The anti-sigma F factor antagonist is a small protein that helps regulate spore formation in Bacillota. The site in question spanned neighbouring helices and their flanking loops, and the binder was a nanobody, numbered here sequentially rather than by an antibody scheme. All the structures and binding effects that follow were computed, not measured.

Target sequence: MTPEIEVLDSTLVARLQGELDMKVTDSMRSALDQALDTSGAKHLLFDLRQVSFIDSSGLGVILGRYRRIVDKGGRLGFVNVEPPVRRVLELSGVLRISTEFQDEHQAVAELARGGLA

Starting nanobody: QVQLQESGGGLVQAGESLRLSCAASGGISGLDIMGWFRQAPGKEREFVASIDWSDGRTYAMDFVKGRFTISRDNSKNTLYLQMNSLKPEDTAVYYCAAIVVGYPGGRRVGQLYWGQGTQVTVSS

Here is the predicted structure of the unmutated complex.
């Protein structure tokens, strides 16, 4: 899988697709790392609209990228999370270290403000 | 059908320890993640800790780090929570939860299952 990646206002927006499992972890990791390296993005936003499944291996890639940005004060966000995927994010504890936004536009605006209301 | 059975709760004094267990059974060949949540009176259910069933990696909330340890016995499909240095604010019903990968309707889905809960009461 090759994520669709944009950088908007210091936020790396990664639009993922399909099933996020062991079959895609290497390619997903490589694409995200390259984008973070070249952009210097501070925040990370995942758009999961086209994600039908995620398991613990797919979560591991997401969390590993979060660890790269947390040292710079970066924040992790999600948009368009369907209920089956959301339950996995909840059980893993990811939602305790991230923010779920209603849509991508709101998310980028909120992350760009650095927590401003 | 997936079943999660908690045990090990009870009444203890502040500073004491408890070990919670959760045995998973039924259609669990796709077991992916297990974890503990708790719900104190008048509060929402909150995440405590989880473990990746495939490689044993763990995640825990900061408020329990150093005091609670999540672990497993893979051969018995049993999840544990060792709770040390218990405080009155740890009083809650503790729930075991699991994500089990299955194929309802031919689609791969991680399905969430809950146990019935076990009461932990910590008196001061």
């Amino acid at each position: 899988m090759t994520p669709e990646i944009e950088v908007l206002d210091s936020t790396l927006v990664a639009r993922l697709q399909g099933e996020l499992d062991m079959k895609v972890t290497d390619s997903m990791r490589s694409a995200l790392d390259q984008a973070l390296d070249t952009s210097g993005a501070k925040h990370l936003l995942f758009d999961l609209r086209q994600v039908s499944f995620i398991d613990s291996s797919g979560l591991g890639v997401i969390l590993g990228r979060y660890r790269r940005i947390v040292d710079k004060g970066g924040r992790l966000g999600f948009v368009n999370v369907e209920p089956p995927v959301r339950r996995v994010l909840e059980l893993s504890g990811v939602l305790r270290i991230s923010t779920e936004f209603q849509d991508e536009h709101q998310a980028v605006a909120e992350l760009a403000r650095g927590g401003l209301a | 059908q997936v079943q999660l059975q908690e045990s090990g709760g009870g009444l203890v004094q502040a500073g004491e320890s408890l070990r919670l267990s959760c045995a998973a059974s039924g259609g669990i060949s796709g077991l992916d993640i297990m974890g503990w949540f708790r719900q104190a009176p008048g509060k929402e259910r909150e995440f405590v800790a989880s473990i990746d069933w495939s490689d044993g990696r763990t995640y825990a909330m900061d408020f329990v780090k150093g005091r609670f340890t999540i672990s497993r016995d893979n051969s018995k499909n049993t999840l544990y929570l060792q709770m040390n240095s218990l405080k009155p604010e740890d009083t809650a019903v503790y729930y075991c939860a699991a994500i089990v990968v299955g194929y309802p309707g031919g689609r791969r889905v991680g399905q969430l299952y809950w146990g019935q809960g076990t009461q932990v009461t910590v008196s001061s």

In the starting model, the nanobody's CDR1 and CDR2 loops met the target's Ser56 and Ser92, while its framework lay against Leu91 and Arg96. CDR3 reached across to the target's Phe53 and the acidic Glu19 and Asp21. Each mutant was compared with the best design so far, called the parent sequence.

The first mutant, D52K+R108K+G110S, gave a predicted gain. In CDR3, Ser110 made hydrogen bonds that glycine had not, to the target's Ile54 backbone and, through its own backbone, to Arg87. Lys108 kept arginine's salt bridges to the target's Glu19 and Asp21, while Lys52 in CDR2 still touched Ser56 but lost aspartate's hydrogen bond. The new bonds may have helped, though no change was tested alone. All three were carried forward.

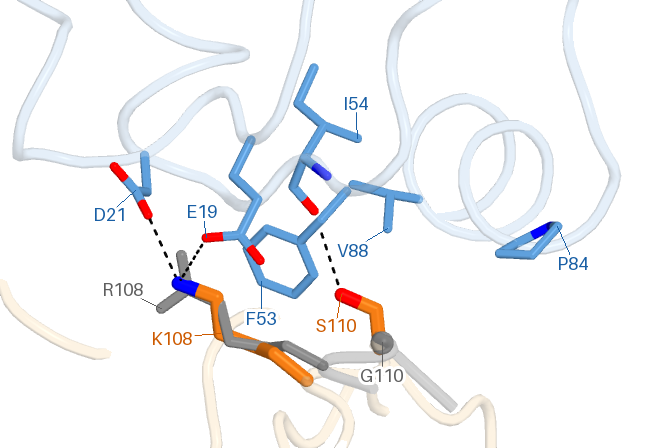
R108K and G110S near the target's Glu19, Asp21, Phe53 and Ile54, with old side chains in gray, new ones in orange and target residues in blue. In every panel, a dashed line is a polar contact in that particular model; the text follows the consensus of the predictions, so the two can differ.

With G35S, predicted affinity rose sharply. This CDR1 glycine had only grazed the target's Leu91, whereas serine hydrogen-bonded to its backbone. The leucine also changed partners, leaving the binder's Ile33 and Phe47 for Ala97, Leu112 and Trp114. A small hydroxyl probably anchored the helix and seated the leucine better. This became the parent sequence.

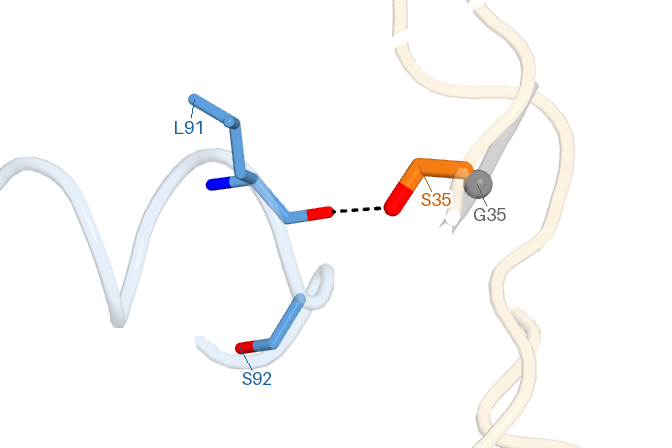
G35S beside the target's Leu91 and Ser92.

S35M+S50R was far inferior by the score, and the complex could not be modelled reliably. The binder's Ser35 and Ser50 had bonded to the backbone of the target's Leu91 and Ser92, respectively. Long side chains may not have fitted so close to the helix.

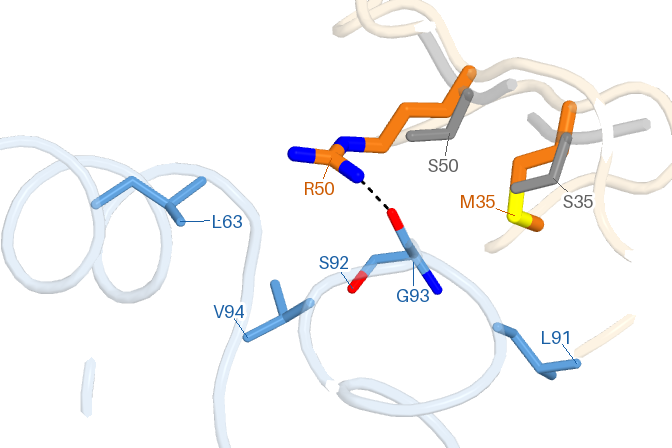
S35M and S50R near the target's Leu91, Ser92 and Gly93.

D32K+S35H+S50G brought a large predicted loss and left the binding position uncertain. It replaced both serines along with CDR1's Asp32, which had hydrogen-bonded to the target's Ser56. Any of the three could have been responsible.

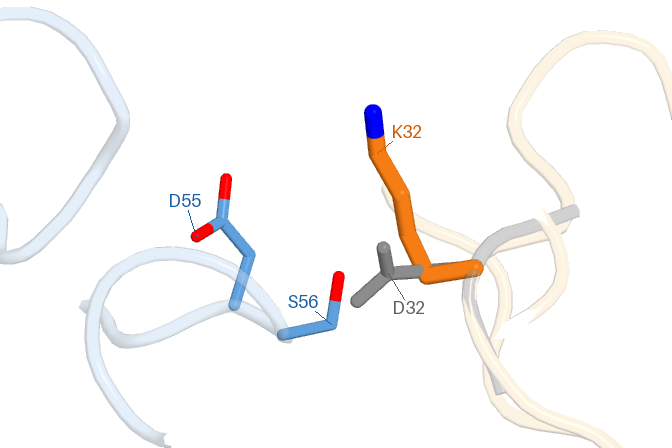
D32K, overlaid on the parent's pose, near the target's Asp55 and Ser56.

For S50N+K108N, predicted binding was weaker. Asn50 kept the backbone bond to the target's Ser92 but lost the packing against it. Neutral Asn108 offered a hydrogen bond to the target's Glu19 in place of salt bridges to Glu19 and Asp21, plausibly a poor trade at an acidic patch.

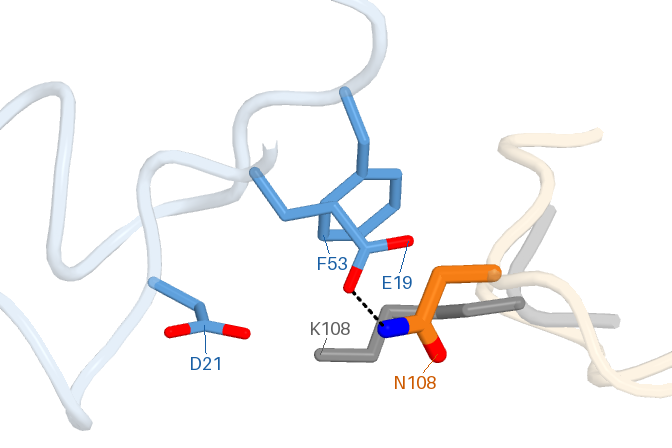
K108N facing the target's Glu19, Asp21 and Phe53.

K52L+K108R left predicted affinity about level. Leu52 added contact with the target's Leu59, and Arg108 preserved the salt bridges but approached the target's similarly charged Lys23. Either basic residue seemed workable at 108, although opposing effects could have cancelled. The parent sequence stayed.

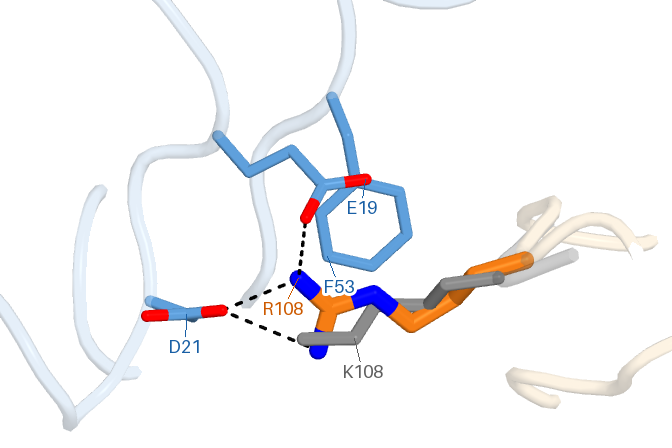
K108R beside the target's Glu19, Asp21 and Phe53.

Predicted affinity fell steeply with Y59F+S110R, which yielded no dependable structure. CDR2's Tyr59 had rested against the target's Leu63, and in the parent model Ser110 now only brushed Phe53, Ile54 and Val88. Arginine may have crowded that spot, but the lost tyrosine hydroxyl could not be ruled out.

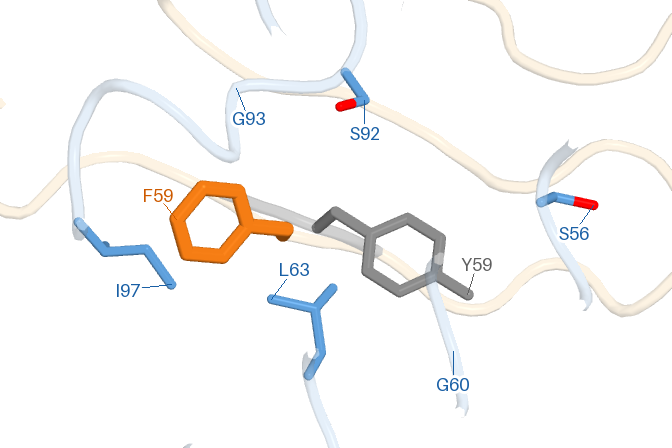
Y59F, overlaid on the parent's pose, near the target's Leu63, Gly93 and Ile97.

V101I+L112F, both in CDR3, was superior by the score. Ile101 retained valine's contact with the target's Phe53 and extended to Asp55. Phe112 covered the target's Arg87 and Leu91, as leucine had, and added Val88. Larger nonpolar side chains probably filled this surface more completely, and the pair joined the parent sequence.

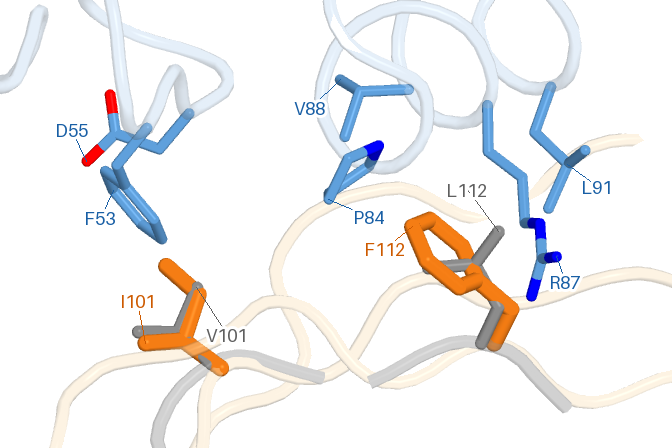
V101I and L112F against the target's Phe53, Asp55, Arg87, Val88 and Leu91.

I33T produced a large predicted loss. CDR1's isoleucine had nestled against the target's Ser56 and Ser92, while threonine scarcely reached Ser56. Although those neighbours were polar, the position apparently needed nonpolar bulk to fill the space between them.

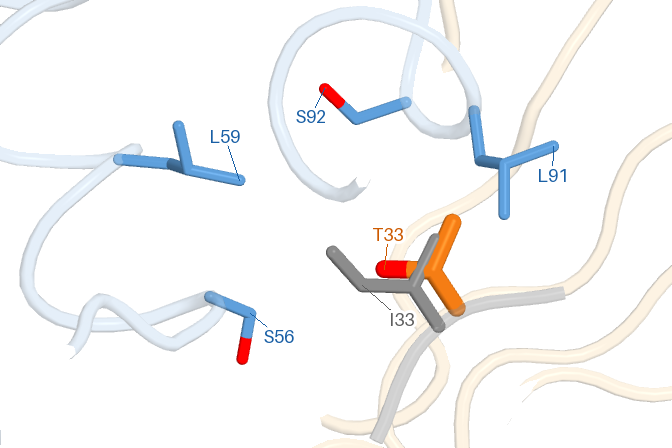
I33T among the target's Ser56, Leu59, Leu91 and Ser92.

Y59F+I101R+F112G made predicted binding weaker. Arg101 gained a salt bridge to the target's Asp55, and Phe59 added Gly93 to tyrosine's contact, by then with Ile97. Gly112, however, gave up nearly all of the ring's contact with the target's Arg87, Val88 and Leu91, which may have outweighed those additions.

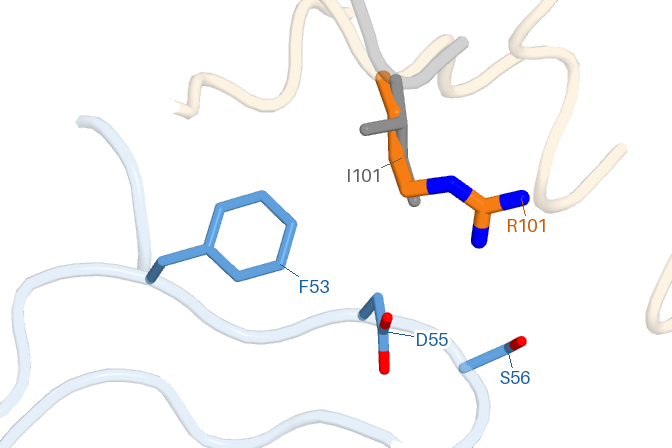
I101R near the target's Phe53, Asp55 and Ser56.

D32A+I101L+S110D was much inferior by the score, with no trustworthy binding geometry. Alanine could not reproduce Asp32's side-chain bonding to the target's Ser56. The mutant also reshaped the side chain touching the target's Phe53 and put a charge near its nonpolar Val88, so the cause remained open.

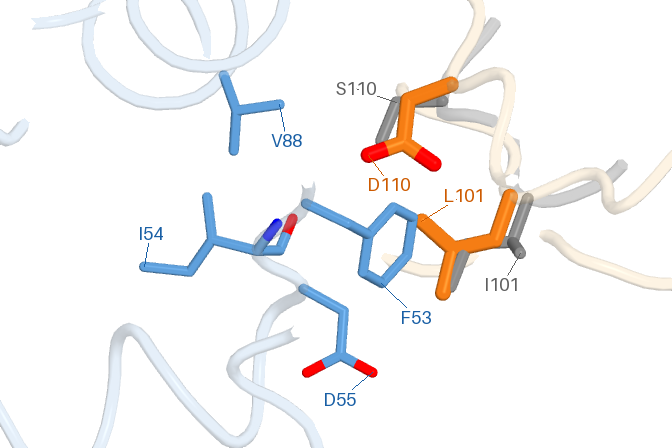
I101L and S110D, overlaid on the parent's pose, near the target's Phe53, Ile54, Asp55 and Val88.

With I101A+V109T+F112L, predicted affinity fell a long way. Ala101 no longer reached the target's Asp55, Leu112 let go of Val88, and the binder's Lys108 lost its salt bridge to Glu19. Position 109 hardly met the target before or after, so thinner packing at 101 and 112 was a likelier contributor.

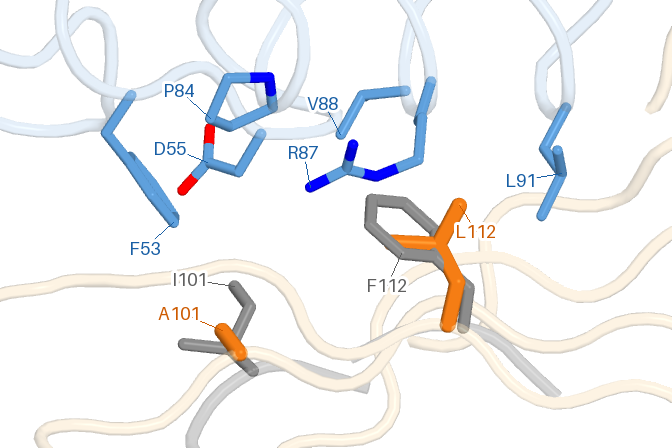
I101A and F112L facing the target's Phe53, Asp55, Arg87, Val88 and Leu91.

S110Y resulted in a predicted loss. Tyrosine made much fuller contact than serine, lying against the target's Phe53, Ile54, Pro84 and Val88 and bonding to the Ile54 backbone. Elsewhere, the binder's Ala97 parted from Leu91 and its Ile101 from Asp55. The ring may have won its contacts by displacing others.

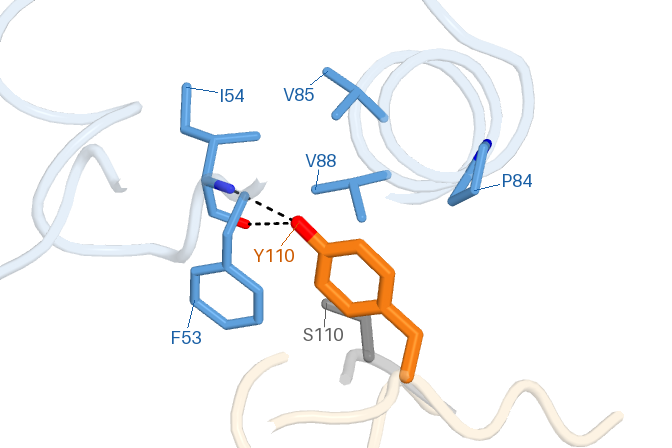
S110Y among the target's Phe53, Ile54, Pro84 and Val88.

Predicted binding was far weaker for D32R+S50A, whose placement on the target was unresolved. Arginine replaced the carboxylate that had bonded to the target's Ser56, and alanine removed the hydroxyl directed at Ser92. Their separate costs were unknown.

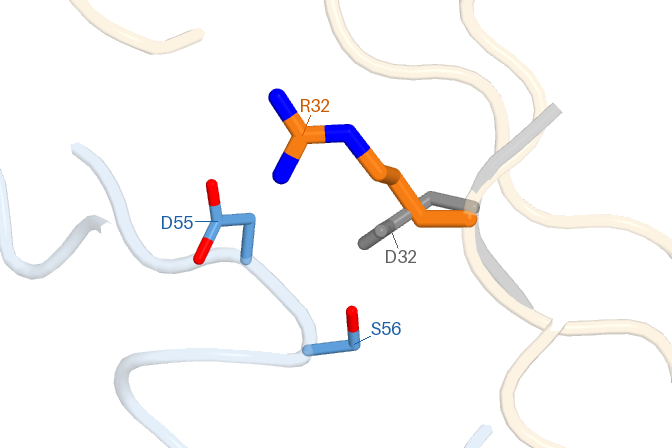
D32R, overlaid on the parent's pose, beside the target's Asp55 and Ser56.

S35D+F112L showed a heavy predicted loss, and its modelled complex was unreliable. Both positions had met the target's Leu91. Aspartate normally cannot donate a hydrogen bond to a backbone carbonyl as serine can, and leucine offered less surface than phenylalanine, so both may have hurt.

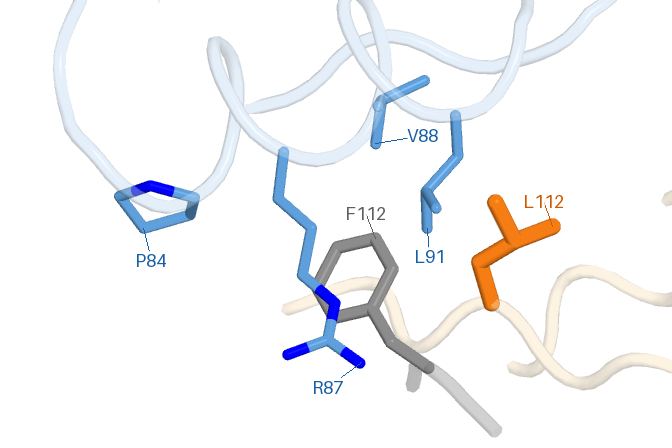
F112L near the target's Arg87, Val88 and Leu91.

S35R+Y59D+S110M sent predicted affinity far down and gave no credible arrangement of the two proteins. It enlarged both serines, including the one bonded to the target's Leu91, and put a charge where tyrosine had touched the nonpolar Ile97. Crowding or charge burial could have explained it.

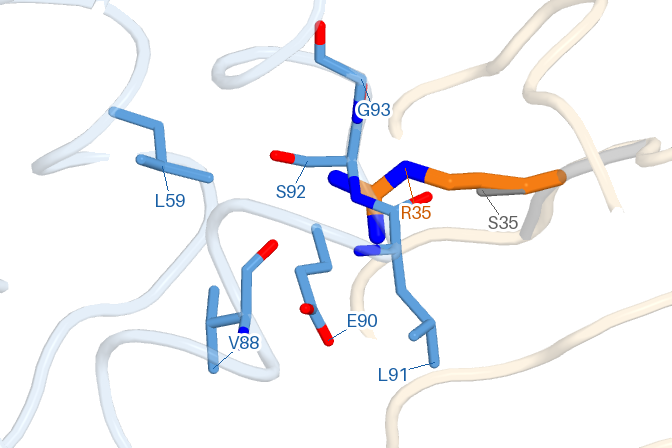
S35R, overlaid on the parent's pose, near the target's Val88, Leu91 and Ser92.

S35G+K108R+F112L was markedly inferior by the score. Arg108 maintained the salt bridges, but Gly35 lost the backbone bond to the target's Leu91, and Leu112 held only Arg87. The binder's Ala97 also left Leu91. A looser grip on that leucine fitted the earlier result for G35S alone.

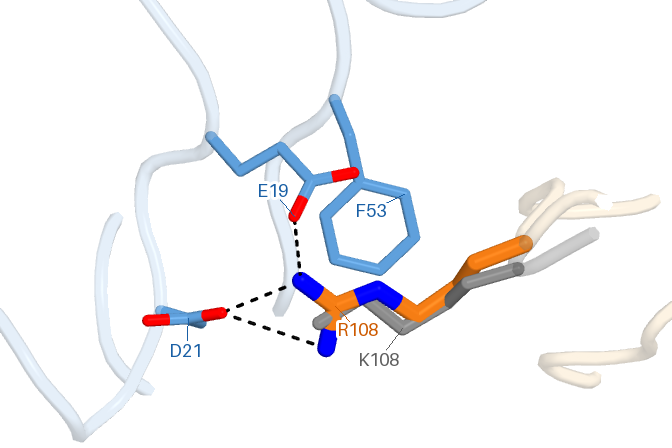
K108R with the target's Glu19, Asp21 and Phe53.

D32F caused a large predicted loss. The ring touched the target's Asp55, Ser56 and Val88 but could not replace aspartate's hydrogen bonds to the side chain and backbone of Ser56. The binder's Ile33 and Lys52 lost hold of that serine too, suggesting that a compact hydrogen-bond acceptor mattered more here than extra surface.

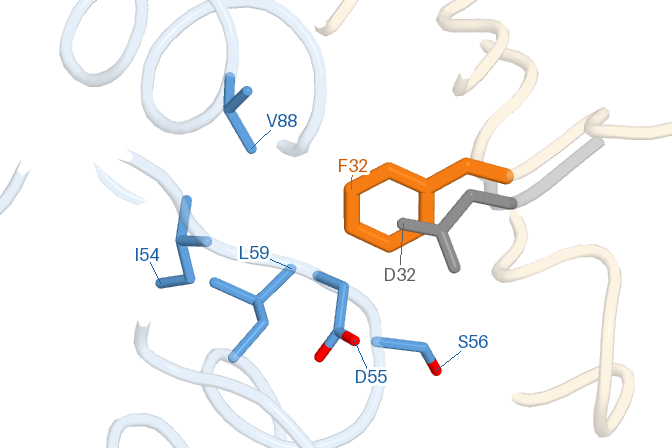
D32F beside the target's Asp55, Ser56 and Val88.

The best design overall therefore carried G35S+D52K+V101I+R108K+G110S+L112F. Its predicted binding was far stronger than the starting nanobody's, and its interface was modelled with confidence.

Final nanobody: QVQLQESGGGLVQAGESLRLSCAASGGISGLDIMSWFRQAPGKEREFVASIKWSDGRTYAMDFVKGRFTISRDNSKNTLYLQMNSLKPEDTAVYYCAAIVIGYPGGRKVSQFYWGQGTQVTVSS

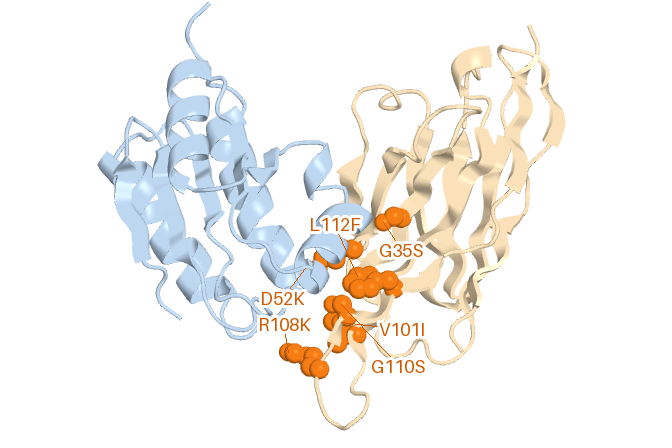
The final complex, with the target in pale blue, the binder in pale orange and side chains that differ from the start as orange spheres.

The predictions favored short polar side chains at the target's helices: the binder's Asp32 at Ser56, its Ser35 at the Leu91 backbone and, less certainly, its Ser50 at Ser92. They favored nonpolar bulk alongside, with Ile33 between the target's two serines and, on evidence from combined changes, Ile101 against Phe53 and Phe112 over Arg87, Val88 and Leu91. Lysine or arginine at binder position 108 suited the target's Glu19 and Asp21. The changes to avoid, by these predictions, were replacing the polar anchors, trimming the nonpolar side chains and adding bulk at binder position 110, even when the substitute made new contacts of its own.